Q: The target is a DUF1653 domain-containing protein from Alphaproteobacteria: MGIEGRFLDRFHRLPNGYCLGRYQGRRWGVTKKAAKDERRFWLYAEELGGSDFVSLNLYRGSQGRFYLRPCEMAEAKVRRFVLGFHPEPHRIS

The starting design is a 93-residue minibinder: MIEEMKALIREAEDAVAEFEREGLMNDQYRAKYSAMISSLKRFLEEMKKFLRENPGMSEEQREALLREGVDIIREGVEFIKEIIERHRREARQ

Modelled complex:
């Protein structure tokens, strides 16, 4: 499975809604939303206690190919985040 | 439908302005919202450019493209509002 396949697998394994986790040793909060037809996806992530963030849209075309649209940031940045983020969903307040 | 997309983007801008009037805005939030809104604005300009460059497109094809554009922008605006609402809750804790 190529890196595109790994990206998509990690992306789709993220829970819809809000998720806490770790990226590069820092706590992050991630919000993911999918359109009902599962052709459009939105992700926004931010470093907790810091200023860094990741924002991207992901679209599935009619032939099943996915198109990644970073929100005013480098594609490599958003890919590294999705591939390196580790959810911590069982942690509660 | 172009005017509908513009009105939807204004809704996102209005939500950001309200967040600012509430005294909750800082430079970090401003950068985050700006990135997401700028991405929607660029999408709209790309769509307008495509329509100008393809004047032979049938009216049915044009309408279908514009309707998909409205859906994309509407969903993006709703996502931005969701993020703003989360930030509002966090700022008031």
């Amino acid at each position: 499975m190529g890196i595109e396949g790994r990206f998509l697998d990690r992306f789709h394994r993220l829970p819809n809604g809000y998720c806490l986790g770790r990226y590069q040793g820092r706590r992050w909060g991630v919000t993911k939303k999918a359109a009902k037809d599962e052709r459009r996806f939105w992700l926004y992530a931010e470093e907790l206690g810091g200023s860094d963030f990741v924002s991207l849209n992901l679209y599935r075309g009619s032939q099943g190919r996915f198109y990644l649209r970073p929100c005013e940031m480098a594609e490599a940045k958003v890919r590294r985040f999705v591939l390196g983020f580790h959810p911590e969903p069982h942690r509660i307040s | 439908m172009i005017e509908e997309m513009k009105a939807l983007i204004r809704e996102a801008e209005d939500a950001v302005a309200e967040f600012e009037r509430e005294g909750l805005m800082n430079d970090q939030y401003r950068a985050k919202y700006s990135a997401m809104i700028s991405s929607l604005k660029r999408f709209l300009e790309e769509m307008k450019k495509f329509l100008r460059e393809n004047p032979g497109m049938s009216e049915e094809q044009r309408e279908a493209l514009l309707r998909e554009g409205v859906d994309i922008i509407r969903e993006g605006v709703e996502f931005i509002k969701e993020i703003i609402e989360r930030h509002r809750r966090e700022a008031r804790q």

How does it sit on the target?

A: Its second and third helices lie across the target's strands and nearby loops. In the middle, binder residues including M36, F79 and I83 cover an aromatic surface around the target's W42 and Y44, with salt bridges farther out. All structures and effects on binding here are computed, not measured.

Q: Binder K32, in helix 2, rests against the target's Y44 and F53 and forms a salt bridge with its E46. Rate K to R at position 32 as positive, negative, or null for affinity.

A: Positive, by prediction, and this mutant becomes the best design so far. R32 keeps those contacts and adds hydrogen bonds to target Y44 and the backbone of target S51. Arginine's broad tip offers more hydrogen bond donors than lysine's, which probably helps secure that loop.

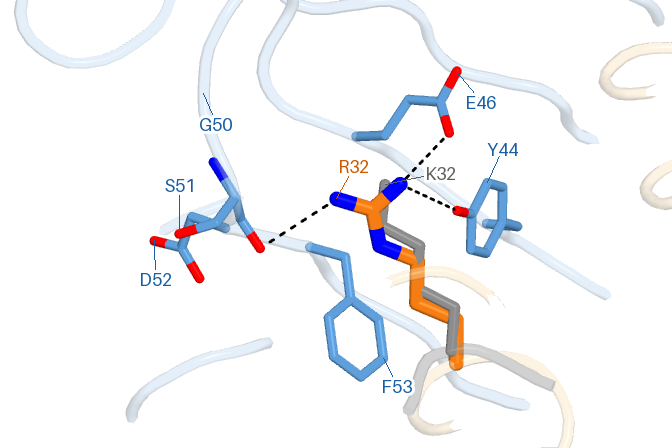
K to R at position 32, with the old side chain gray, the new one orange, and target residues including Y44, E46, S51 and F53 blue. In every panel, a dashed line is a polar contact in that particular model; the text follows the consensus of the predictions, so the two can differ.

Q: Binder R42, in helix 2, makes a salt bridge with target E72. Describe how the mutant with R to F at position 42 binds compared with the best design so far.

A: It is predicted to bind more weakly, so R42 stays. The ring leans on target R69, the bridge to E72 disappears, and binder E46 loses its bridge to R69. A new hydrogen bond from binder S38 to target E72 apparently cannot replace the charge pairing.

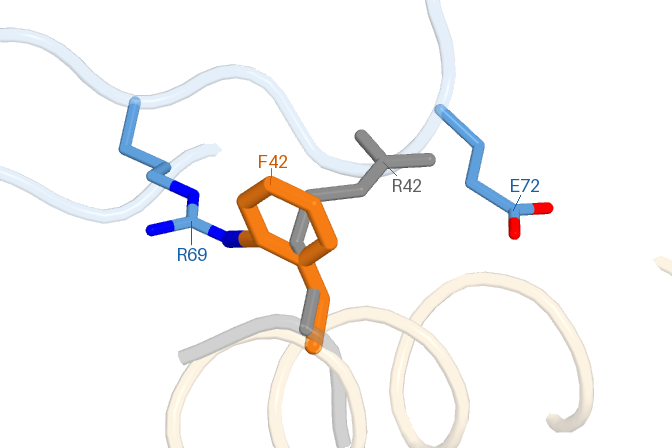
R to F at position 42, with target R69 and E72.

Q: Binder Q28, in helix 2, touches target S51. With Q to K at position 28, does the binder hold on more tightly?

A: Seemingly not; its predicted grip stays similar, and Q28 remains. Lysine still touches S51 and donates a hydrogen bond to the backbone of target G50, perhaps gaining little over bonding with water.

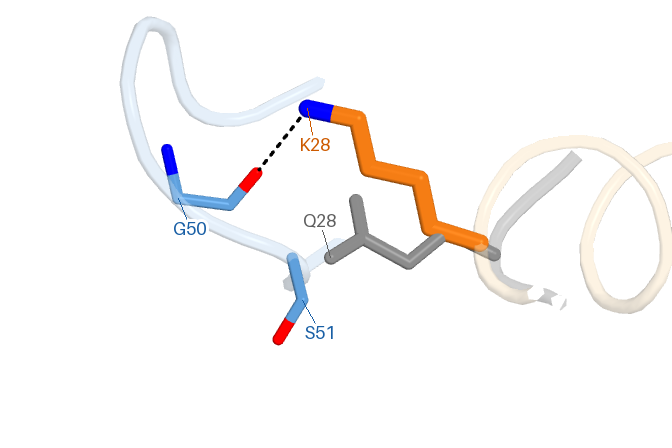
Q to K at position 28, with target G50 and S51.

Q: Binder E90, in helix 3, sits near another negative charge, target E46. Does E to H at position 90 reduce binding?

A: No, predicted binding holds, though the mutation is not kept. Histidine removes the like-charge pairing but finds no lasting target contact. The repulsion probably costs little to begin with.

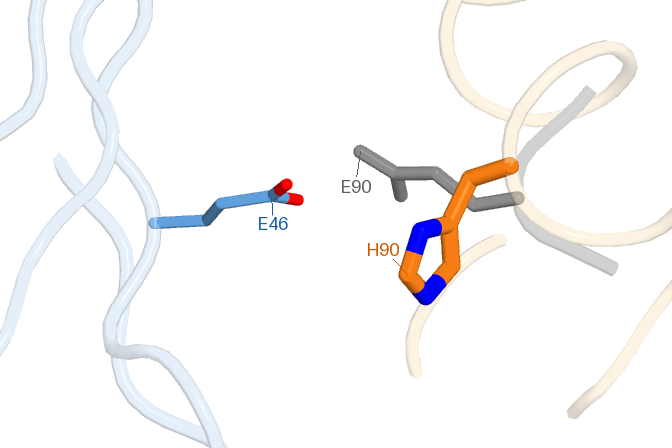
E to H at position 90, with target E46.

Q: The binder's own E46, in helix 2, pairs with target R69. Does E to G at position 46 undermine what the best design so far does well?

A: Yes, it badly undermines predicted binding, and the glutamate stays. Glycine has no side chain to reach the target, so the salt bridge goes. It also tends to destabilize helices, and either effect could contribute.

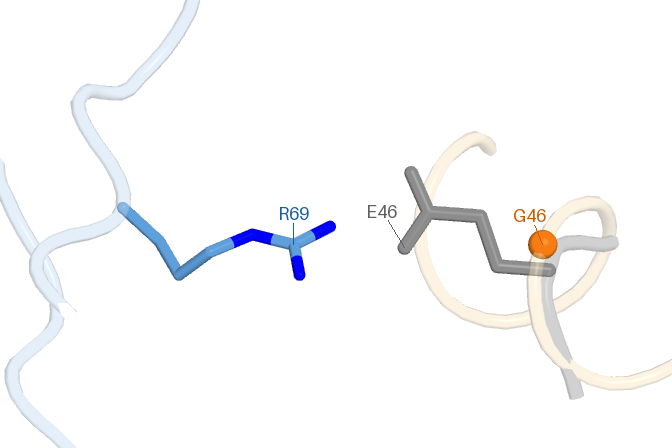
E to G at position 46, with target R69.

Q: Binder R86, in helix 3, lies against target Y18. Rate R to W at position 86 as positive, negative, or null for affinity.

A: Strongly negative, by prediction, so R86 is retained. Tryptophan still meets Y18, while binder R32 loses its hydrogen bond to target Y44. The contacts hardly explain so large a drop; the rigid bulk or the missing charge may matter.

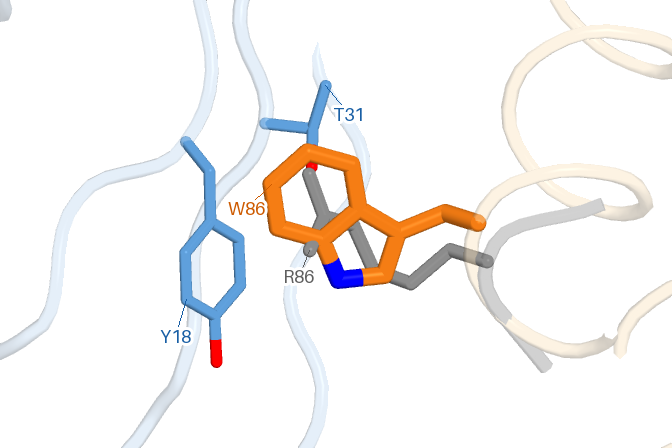
R to W at position 86, with target Y18 and T31.

Q: Back at binder Q28, beside target S51, describe how Q to T at position 28 compares with the best design so far.

A: The mutant is expected to bind about as well, and is set aside. Threonine keeps the S51 contact, and binder R32 gains a hydrogen bond to the backbone of target D52. In this design, the position seems to accept varied polar side chains.

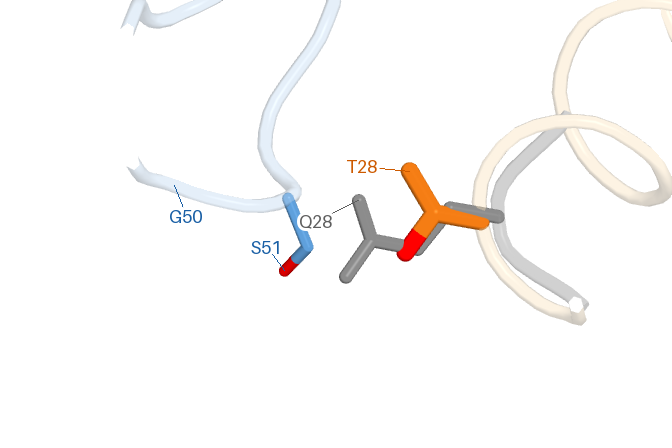
Q to T at position 28, with target G50 and S51.

Q: Binder L40, in helix 2, has no stable contact with the target. Does L to M at position 40 tighten the hold?

A: Seemingly not; the modelled grip is much the same, so L40 stays. Methionine does not engage the target either. Elsewhere, binder E68 gains a salt bridge with target R40 and binder R32 loses its hydrogen bond to target Y44, changes that may be minor or cancel out.

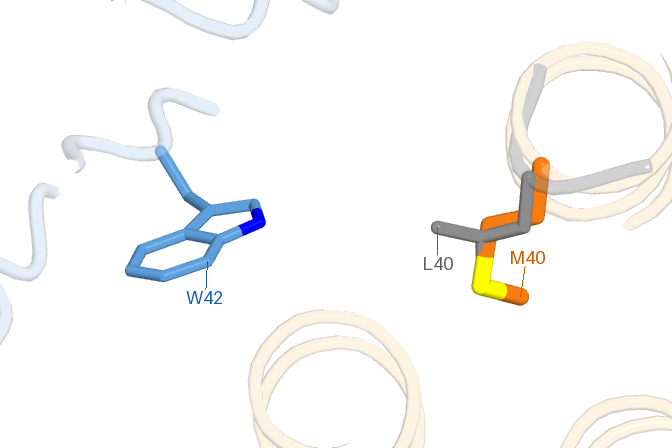
L to M at position 40, with target W42.

Q: Binder E75, in helix 3, lies against target R40 and W42, forming a salt bridge with R40. Does E to D at position 75 reduce binding?

A: Yes, it reduces predicted binding and is dropped. Aspartate keeps the bridge and the W42 contact but no longer nestles against R40. Being a carbon shorter, it probably brings its charge with too little packing surface.

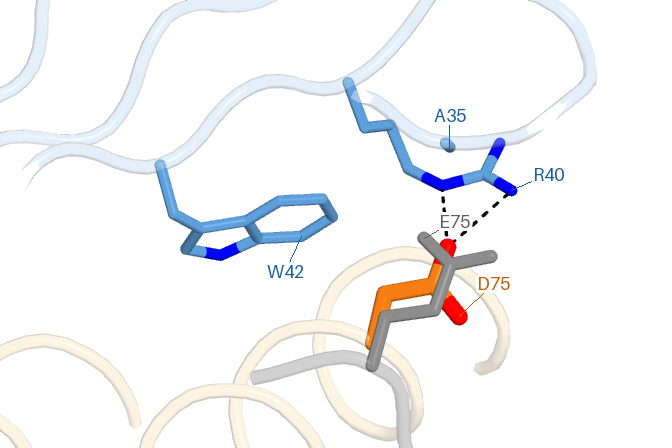
E to D at position 75, with target A35, R40 and W42.

Q: Binder R32 touches the target's Y44 and F53, pairs with its E46, and hydrogen bonds to its Y44 and S51 backbone. Does R to A at position 32 undermine what the best design so far does well?

A: No, it builds on it, with a large predicted gain, and this mutant becomes the best design so far. Alanine gives up the polar contacts but still meets Y44 and F53. Binder Q28 now hydrogen bonds to the backbone of target E47, G50 and D52. A small side chain plausibly lets the helix settle onto the rings and Q28 reach the loop. Arginine may have beaten lysine by holding that same loop, a job Q28 now seems to do better.

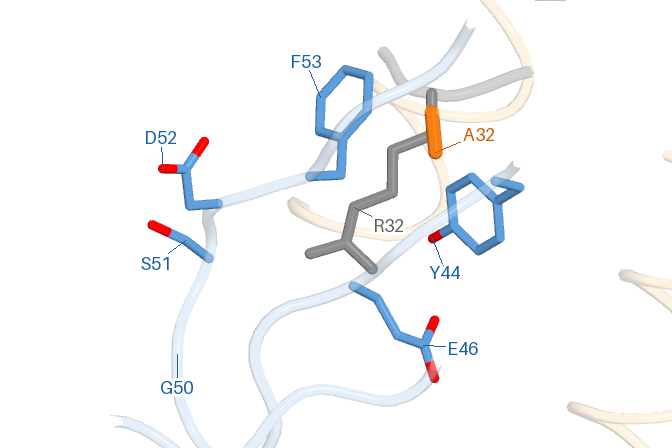
R to A at position 32, with target Y44, E46, F53 and the loop from G50 to D52.

Q: In this design, binder E75 only grazes target A35, R40 and W42. Rate E to I at position 75 as positive, negative, or null for affinity.

A: Null, by prediction, so E75 remains. Isoleucine fits against target K33, A35 and W42, while binder E82 loses its packing against K33. Unlike aspartate, it offers nonpolar surface that may offset what is lost, although the two mutations are made in different designs.

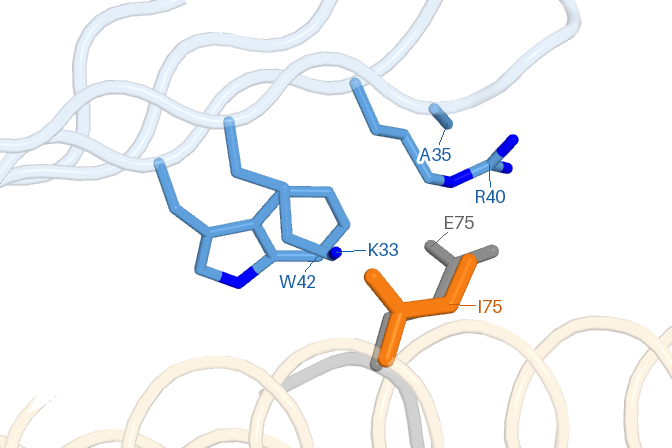
E to I at position 75, with target K33, A35, R40 and W42.

Q: Binder I72, in helix 3, rests on target R40. Describe how the mutant with I to Q at position 72 binds compared with the best design so far.

A: Its computed binding is about equal, and I72 stays. Glutamine keeps the R40 contact and reaches target Y59, adding a hydrogen bond. The cost of taking its amide out of water may cancel that benefit.

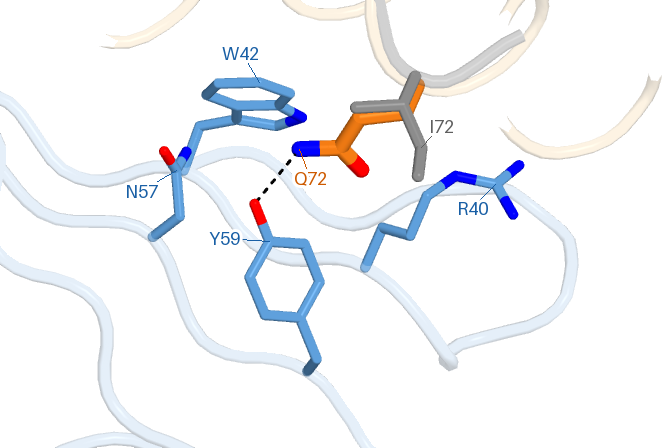
I to Q at position 72, with target R40, W42, N57 and Y59.

Q: Binder G76, in helix 3, just brushes target W42. Does G to M at position 76 give a tighter hold?

A: Seemingly not; the predicted grip is similar, and the mutation is left out. Methionine does settle against W42, so there appears to be room for a flexible chain but little reward for filling it.

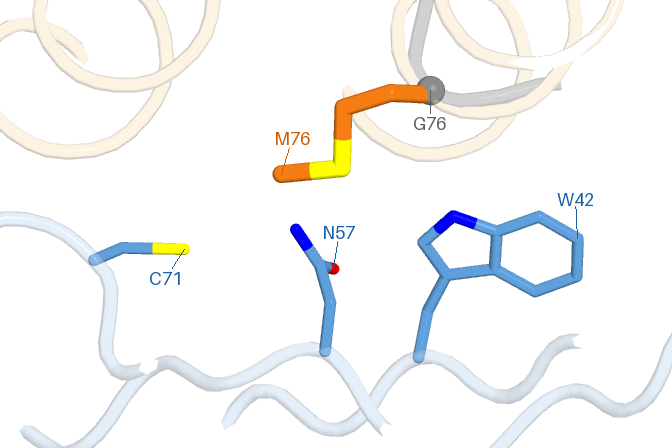
G to M at position 76, with target W42, N57 and C71.

Q: Binder A35, in helix 2, sits against target F53 and E72. Does A to T at position 35 reduce binding?

A: No, binding is expected to hold, with alanine carried forward. Threonine keeps both contacts and adds target C71, while binder H87 gains packing against target E46. The site seems to tolerate a little extra bulk without benefiting.

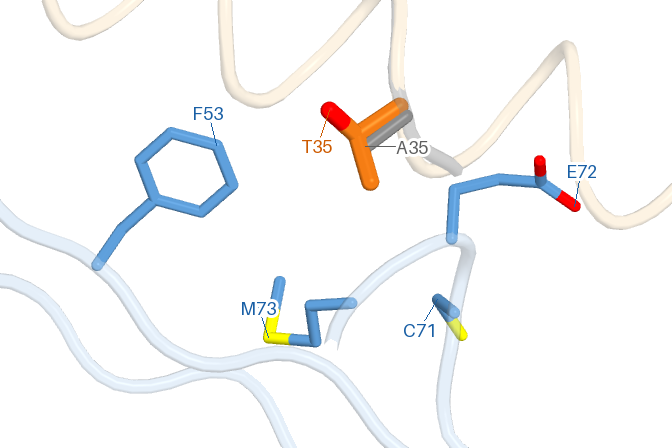
A to T at position 35, with target F53, C71, E72 and M73.

Q: Return to binder G76 and its faint contact with target W42. Does G to W at position 76 undermine the best design so far?

A: Yes, predicted binding falls sharply, and glycine stays. The mutant cannot be placed reliably on the target, so its contacts are unknown. Since methionine is tolerated, the likely trouble is a large, rigid ring that cannot bend into the available space.

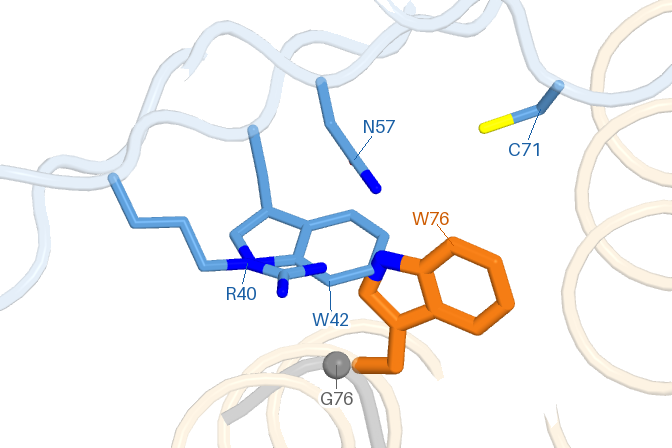
G to W at position 76, laid onto the earlier design's pose, with target R40, W42, N57 and C71.

Q: Binder F43, in helix 2, scarcely reaches target R69. Rate F to Y at position 43 as positive, negative, or null for affinity.

A: Null is the prediction, and F43 is kept. Tyrosine has the same marginal contact with R69, and its hydroxyl apparently finds no useful partner.

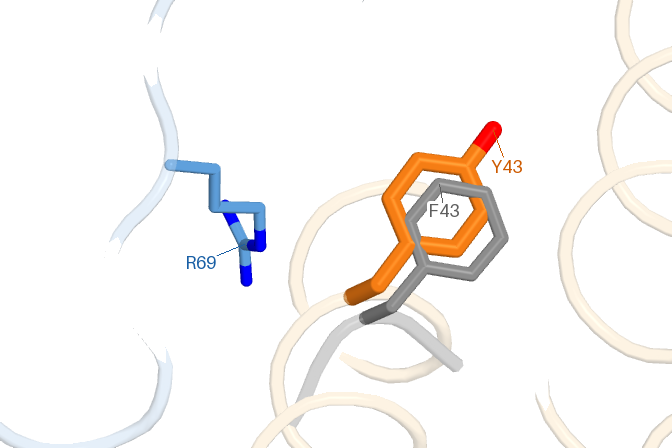
F to Y at position 43, with target R69.

Q: Binder E78, in helix 3, lightly touches target K33. Describe how E to D at position 78 compares with the best design so far.

A: The mutant is modelled to bind much the same, and is not adopted. The shorter aspartate makes no lasting target contact, which suggests that the original touch contributes little.

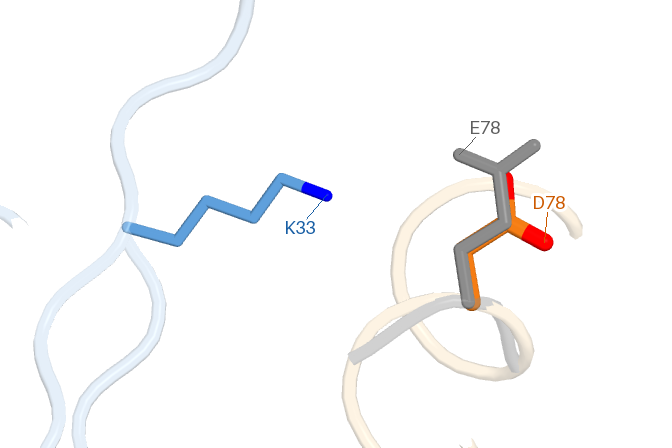
E to D at position 78, with target K33.

Q: Binder E90 still lies near the like charge of target E46. With E to D at position 90, does the binder hold on more tightly?

A: Seemingly not; its computed grip stays similar, so E90 remains. Aspartate leaves a negative charge near E46. Together with the histidine result, this suggests that little depends on the position.

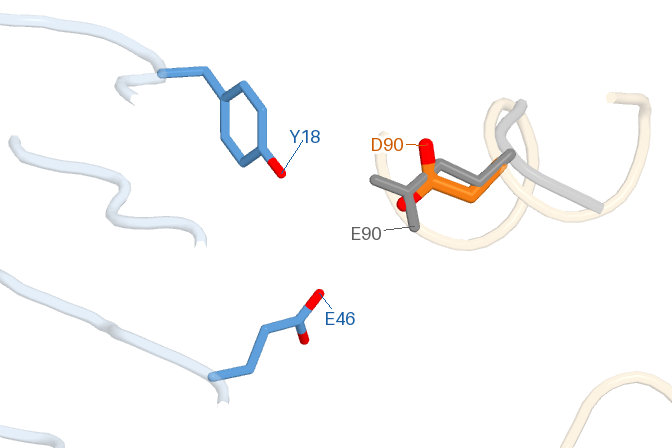
E to D at position 90, with target Y18 and E46.

Q: Binder M36, in helix 2, presses against target Y44. Does M to Q at position 36 reduce binding?

A: No, predicted binding holds, and M36 stays. Glutamine only skims target Y44 and S55. Other binder residues around Y44 may cover the ring well enough without methionine.

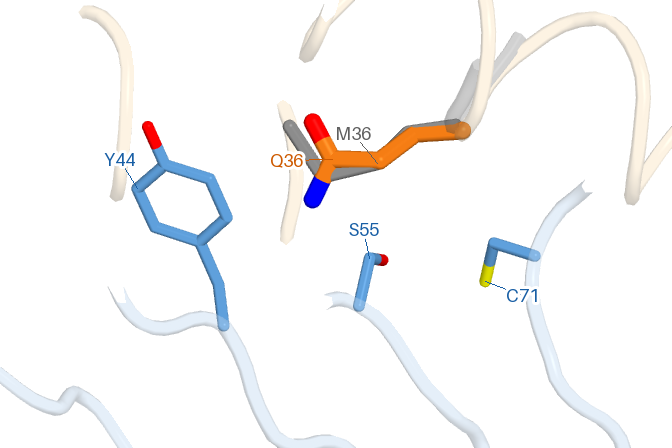
M to Q at position 36, with target Y44, S55 and C71.

Q: Which design is best overall?

A: The mutant with alanine at position 32: MIEEMKALIREAEDAVAEFEREGLMNDQYRAAYSAMISSLKRFLEEMKKFLRENPGMSEEQREALLREGVDIIREGVEFIKEIIERHRREARQ

Its only difference from the start is K to A at position 32, reached by way of arginine. It is predicted to bind far better than the starting design, and its interface is modelled with confidence.

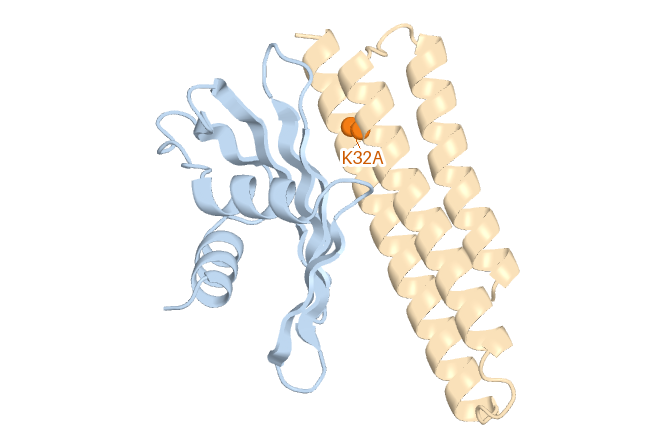
The whole final complex, with the target pale blue, the binder pale orange, and the side chain from K to A at position 32 as orange spheres.

Q: What does this target want from a binder?

A: The predictions favor small side chains where helix 2 crosses the target's Y44 and F53: alanine at binder position 32, and alanine or threonine at 35. With alanine at 32, binder Q28 can hydrogen bond to the target's backbone around G50. They also favor complementary charges farther along the helix, with binder R42 facing target E72 and binder E46 facing target R69.

On helix 3, they favor arginine over tryptophan at 86, beside target Y18, and glutamate or isoleucine at 75, near target W42. Binder F79 and I83 provide nonpolar cover for target T31 and Y44, binder E82 pairs with target K33, and binder H87 hydrogen bonds to target E46, though no mutant tests these positions.

The predictions argue against breaking the salt bridges at binder positions 42 and 46, shortening 75 to aspartate, or placing tryptophan at 76 or 86. Extra contacts alone often leave predicted binding unchanged, and the largest gain comes from trimming a long side chain that already looks well connected.